A tyrosine sits on a loop of the galectin-1-like protein from Dromiciops gliroides, at a site it shares with arginines on the strands and with acidic and hydrophobic residues. The binder is a 77-residue minibinder that meets this site with two helices. All structures and outcomes here are computer predictions, not measurements.

The target sequence: MPMKTVFQKLNLQPGEHMKILGDIPPDAKHFRFCLGKDEINFALHFNPRFNAYGDTKLIICTSREDAICFKSQKETHFPFVPGSRVEVGIIFEGSHFTMRLPDGFQFTYPNYLNFNKIDFFGIGGDFNLKMLDFE

The starting binder: DQEEKLKNALEELLDNFKEAVSFLITQFIDELIELANSGGGSRKEYEKIFRKYRRKIRRAFRRFFEAVKEILKKFLQ

Structure prediction before any mutation:
Amino acid sequence: MPMKTVFQKLNLQPGEHMKILGDIPPDAKHFRFCLGKDEINFALHFNPRFNAYGDTKLIICTSREDAICFKSQKETHFPFVPGSRVEVGIIFEGSHFTMRLPDGFQFTYPNYLNFNKIDFFGIGGDFNLKMLDFE
Amino acid sequence: DQEEKLKNALEELLDNFKEAVSFLITQFIDELIELANSGGGSRKEYEKIFRKYRRKIRRAFRRFFEAVKEILKKFLQ
């Protein structure tokens, strides 16, 4: 699943917020937001799965180091609807990431790779970006 | 079902790995082209790019086989 949209040299520092607004197509299988150093090293791979890899309506978060994903974490709260416009918040806290889902539900994922800043943001799969804000 | 779980795990691993290796190969070729377009680099500069990506790709394949082994270990448990 190649990335549709890539942002580089972000220099996102601890405490900084990302707000991601976009459209989920009606036949979505899964999409992902990837945050890290580059295309093969992600501190956060945020992957909502409508129906993919045997998962149904499940959010998978992982880290990726040298092309291989690890430290999988599941979140069953799934407020994503195919065919809708959604807003997702991601806060880089430094030691961890805080995800803010469209309905306000929040959860965290540790910064297992201990990156001091985030330079790369990639969007892949069934998600059409409309707006990206930094706060 | 154990076989279905194995299939799903291997497919996910393969999809992620194909994406990562495809990116590495593309970046390798792009760096070679960029150096050539800048007026042609020295032999040493081309060799540096070659060694960089050979190392990255070799490491990715090593980790891939380790990941396959771990998936199989859990399946055969």

What does D30R do to the starting binder? Predicted binding is essentially unchanged. Neither the aspartate nor the arginine keeps a lasting contact with the target from this position on the first helix, which may explain why reversing the charge matters so little. The replacement is not kept.

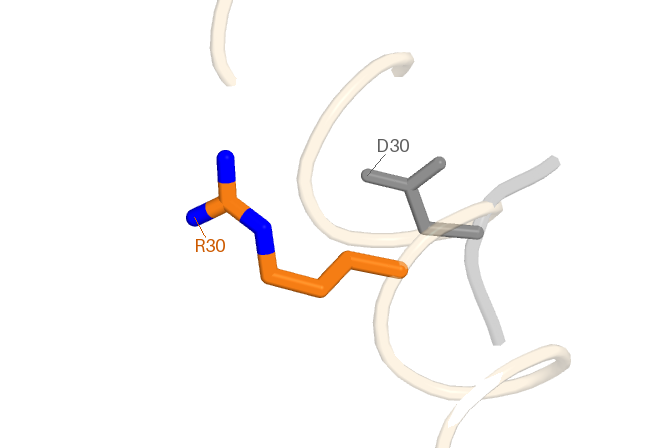
D30R, with no target residue near enough to draw; in close-ups the old side chain is gray, the new one orange and target residues blue. Throughout, dashed lines are the polar contacts of just the one model drawn; the text follows the consensus of the predictions, so the two can differ.

How does L13E+F17L fare? It is expected to be a weaker binder. On the first helix, L13 grazes the target's I68, and F17 grazes A67 and I68. Both contacts disappear, as do the bonds from the binder's R63 to the target's E65. Even light hydrophobic cover may help here, but the starting residues stay without either being tested alone.

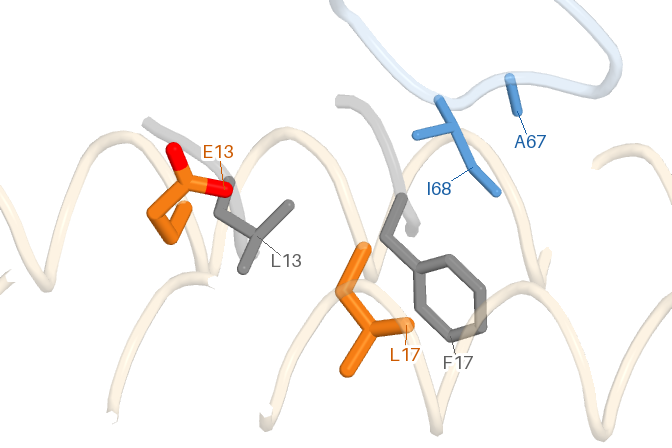
L13E+F17L beside the target's A67 and I68.

What happens with E19G? It is predicted to diminish binding. E19, on the first helix, forms salt bridges with the target's R32 and R64, whereas glycine only brushes its M1. A new backbone hydrogen bond from the binder's N16 to R64 apparently cannot replace the charge pairing, and glycine may also loosen the helix. E19 stays.

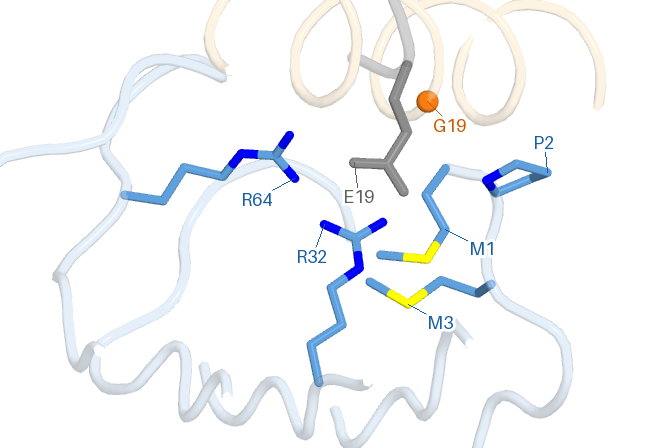
E19G with the target's M1, R32 and R64.

And Q27H+R63H? This mutant is superior by the score and becomes the best design so far. On the first helix, Q27 had no lasting partner, but H27 hydrogen-bonds to the target's E39 and rests against I40. On the second, H63 keeps the arginine's contact with I68 while giving up its bonds to E65.

The binder also shifts: N8 reaches the target's G54, K56 lies against D66, and F23 takes over from L24 against I40. Histidine's ability to both pack and hydrogen-bond may suit the patch facing position 27, though the effects of the two replacements cannot be separated.

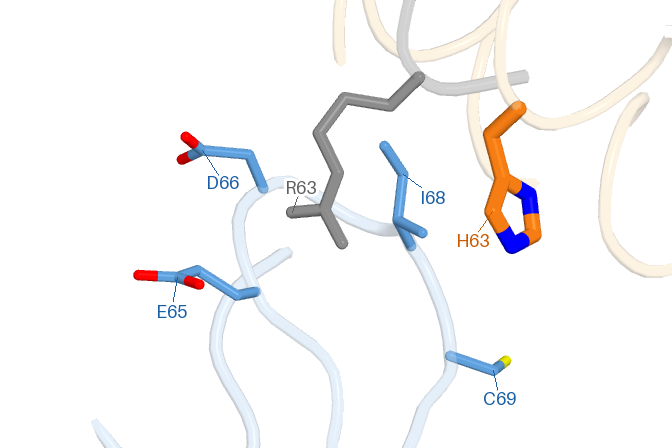
R63H with the target's E65, D66, I68 and C69.

What comes of E12D+E19Q on this new background? Predicted binding is greatly reduced, and the mutant cannot be placed reliably on the target. E12, on the first helix, had paired with the target's R49 and lain against Y53. Aspartate shortens that reach, while glutamine removes the charge facing R32 and R64. Either could be responsible, and neither is kept.

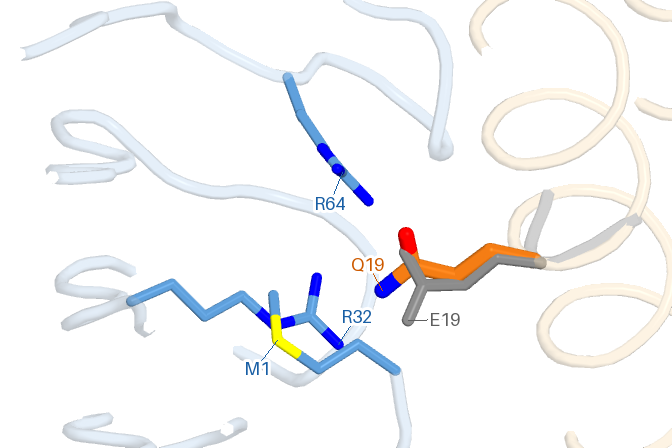
E19Q laid onto the earlier design's pose, near the target's M1, R32 and R64.

How about E11M+E12M+N16V+H63T? It is far inferior by the score, with no dependable binding position. The original residues met the target's Y53 (E12 and, faintly, E11), R49 (E12), C69 (N16) and I68 (H63). Losing the acid opposite R49 is a plausible cause, but only one of several. The mutant is dropped.

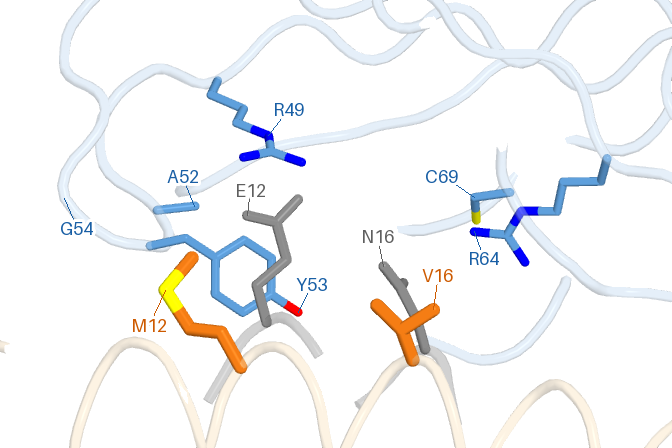
E12M and N16V laid onto the earlier design's pose, with the target's R49, Y53, R64 and C69.

Where does N8T+N16K+E19Q+F23L lead? It is expected to reduce affinity sharply, and its placement is too uncertain to read contacts from. These first-helix positions had met the target's Y53 and G54, C69, R32 and R64, and E39 and I40, respectively. Removing an acid and adding a lysine near arginines could be unfavorable, so the loss may be electrostatic. None is kept.

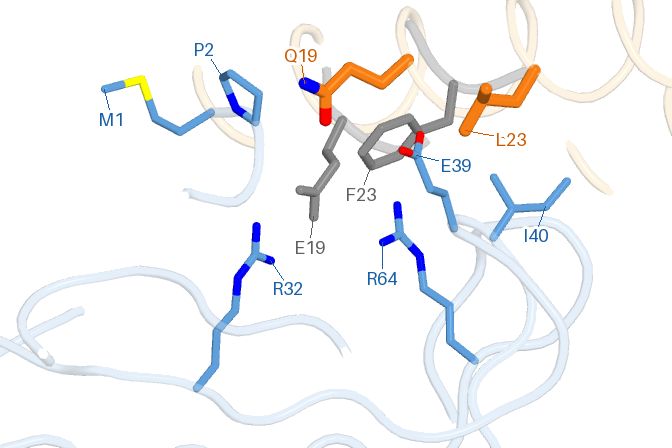
F23L and E19Q with the target's M1, R32, E39, I40 and R64.

What is the effect of K56A? Predicted binding is reduced. From the second helix, K56 lies against the target's D66 and forms a salt bridge with it. Alanine is uncharged and too short to reach, and the binder's H27 also loses I40. Contact with D66 may help seat the binder, and K56 stays.

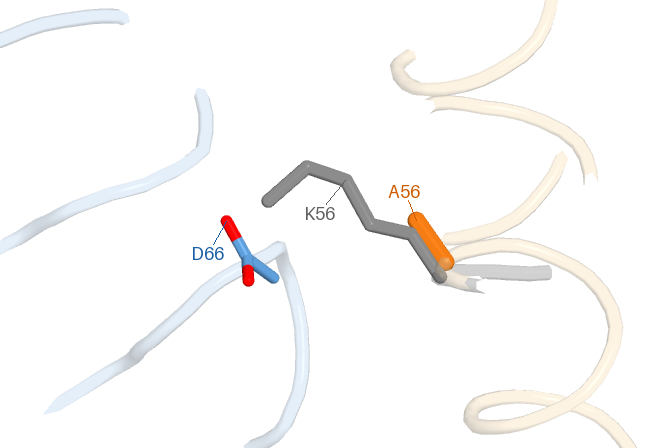
K56A opposite the target's D66.

What does D15W+F23Y bring? This is expected to be a much weaker binder. D15, on the first helix, hydrogen-bonds to the target's Y53. Tryptophan loses that bond while spreading across H30, R32 and Y53. Y23 keeps the contacts with E39 and I40, and the binder's N16 gains a hydrogen bond to R64. A small acid may suit this arginine-rich area better than a large ring, though the added hydroxyl at 23 could also cost something. Both are discarded.

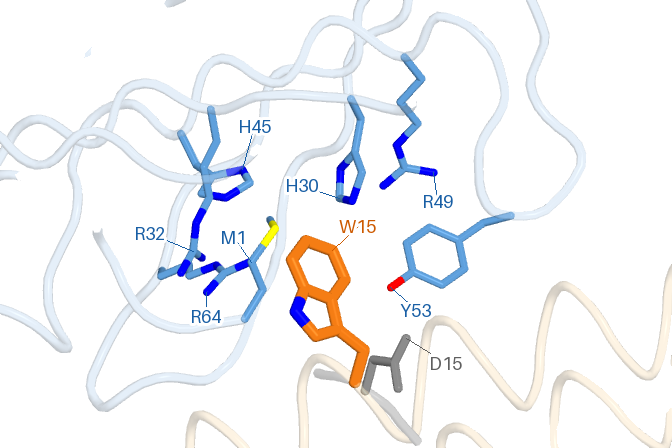
D15W among the target's H30, R32, R49 and Y53.

How does L24V+H63M compare? It is predicted to diminish binding greatly and is set aside. V24 sits more firmly against the target's I40 than L24 did, and M63 still meets I68, so the local contacts do not explain the loss. Elsewhere, the binder's N8, H27 and K56 no longer pack against G54, I40 and D66, respectively, suggesting a less snug fit overall.

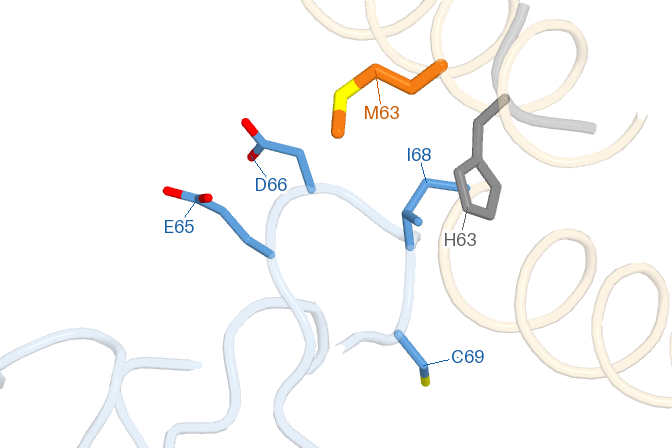
H63M with the target's E65, D66, I68 and C69.

What about E12D+K56L? The mutant is far inferior by the score, and no trustworthy complex emerges. It shortens the acid that pairs with the target's R49 and removes the charge that pairs with D66. Disturbing a salt bridge on each helix may be too much, and neither replacement is kept.

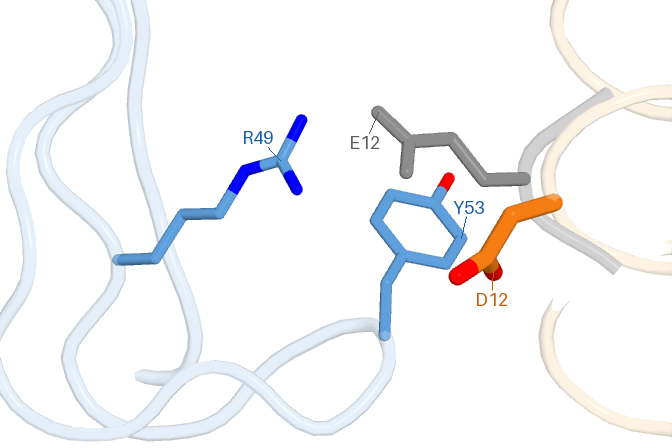
E12D laid onto the earlier design's pose, beside the target's R49 and Y53.

What does K56N do alone? It is expected to reduce affinity a great deal, so the lysine stays. Like alanine, asparagine fails to hold the target's D66 in this design, and the binder's H27 again comes away from I40. The contacts do not show why it fares so poorly compared with alanine's more moderate drop.

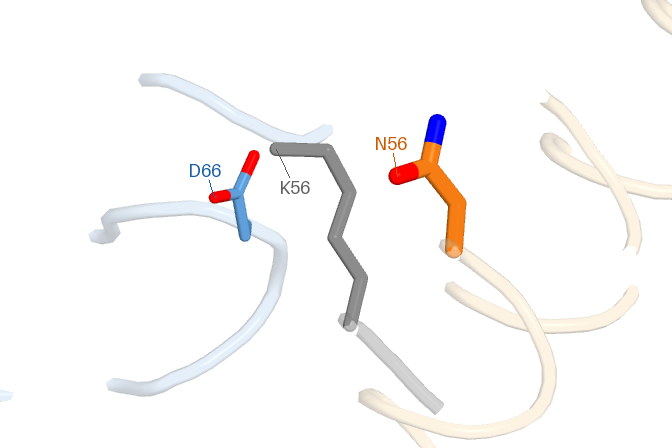
K56N opposite the target's D66.

And E11A+E12M? Predicted binding is greatly reduced, and the pair is dropped. A11 skims the target's Y53 as E11 did, and M12 still lies against that ring, but the salt bridge to R49 is gone. The binder's N8, H27 and K56 also lose packing against G54, I40 and D66. This points to the charge at 12, though the replacement at 11 may contribute.

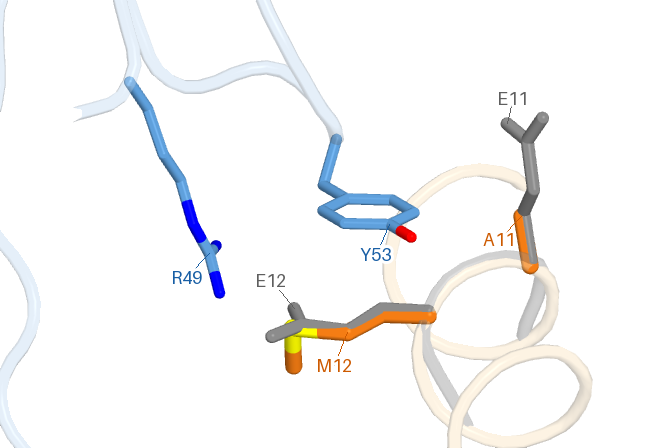
E11A+E12M with the target's R49 and Y53.

What follows from F23A? It is predicted to boost binding, giving a new best design so far. The phenylalanine lay against the target's E39 and I40, which alanine only grazes, while the binder's L24 now settles against A67. Perhaps the bulky ring kept the first helix from seating well.

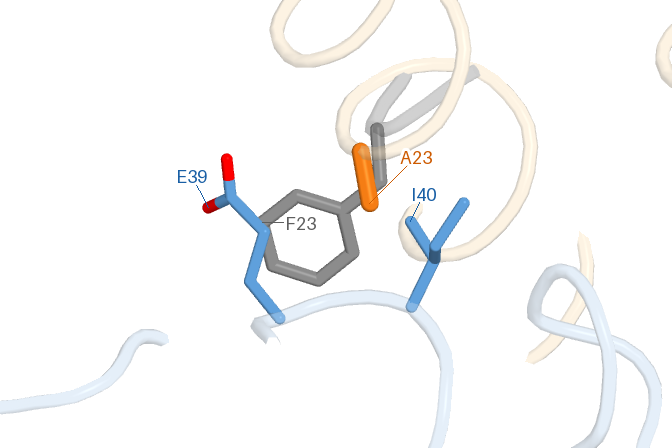
F23A beside the target's E39 and I40.

How does E19D+A20G+K56N+A60L fare on top of that? It is expected to be a stronger binder, and all four replacements carry forward. D19 keeps the salt bridges to the target's R32 and R64, while G20 only brushes R64 and A67, the latter a firmer contact for alanine. On the second helix, L60 rests against A67, where A60 had just grazed I68. N56 touches D66 without a salt bridge.

The binder's E11 also closes on Y53, and H27 adds a backbone hydrogen bond to E39. Smaller side chains on one helix and a larger one on the other may improve the fit, but none can be credited individually. K56N, costly alone earlier, is compatible with this setting.

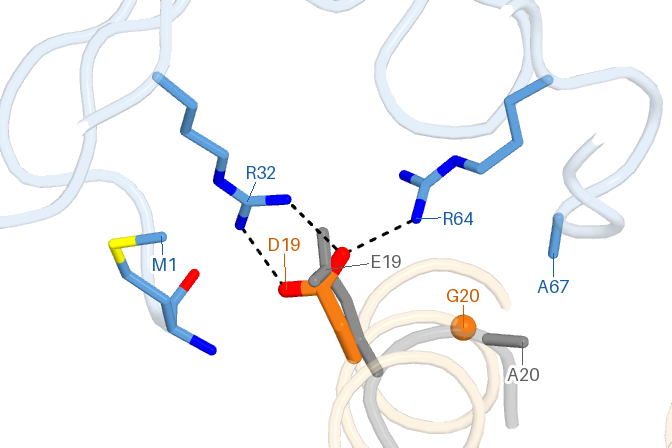
E19D and A20G with the target's M1, R32, R64 and A67.

What happens with E11A+D15Y+D19L+H63K? It is far inferior by the score, lacks a reliable placement and is not kept. It removes acids that met the target's Y53, R32 and R64, and puts a lysine where histidine met I68. Stripping so much negative charge from a helix facing arginines is a likely cause.

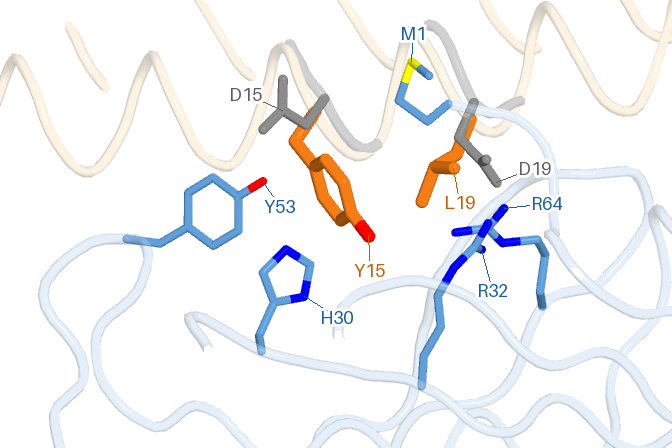
D15Y and D19L with the target's M1, H30, R32, Y53 and R64.

The best design overall carries E19D+A20G+F23A+Q27H+K56N+A60L+R63H. It is predicted to bind far more strongly than the start, with a confidently modelled interface.

Its sequence: DQEEKLKNALEELLDNFKDGVSALITHFIDELIELANSGGGSRKEYEKIFRKYRRNIRRLFRHFFEAVKEILKKFLQ

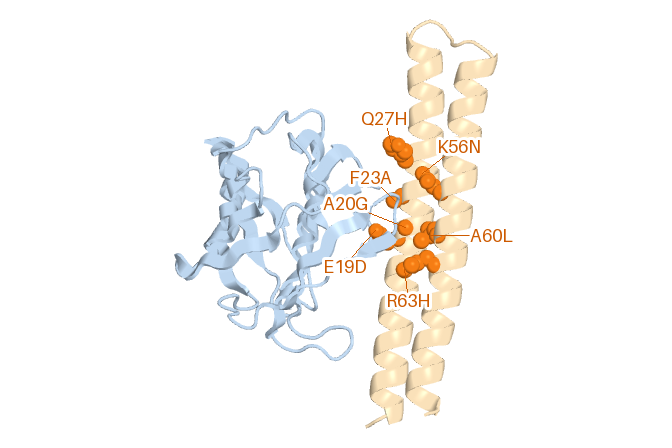
The final complex, with the target pale blue, the binder pale orange and side chains that differ from the start as orange spheres.

What, then, does this target want from a binder? The predictions favor acids along the first helix: glutamate at 12 for the target's R49, aspartate at 15 to hydrogen-bond with Y53, and either acid at 19 for R32 and R64. The binder's N8 and E11 add contact around Y53. Of these positions, only 19 was tested alone.

Further along, they favor a small residue at 23, with L24 against the target's I40 and A67 and H27 against D38, E39 and I40. On the second helix, the favored arrangement has L60 on A67, H63 on I68 and a polar side chain at 56 that actually reaches D66, whether lysine or, in the right surroundings, asparagine.

The predictions argue against neutralizing the acids at 12, 15 and 19, shortening E12, leaving a bulky ring at 23, or letting position 56 lose touch with the target's D66.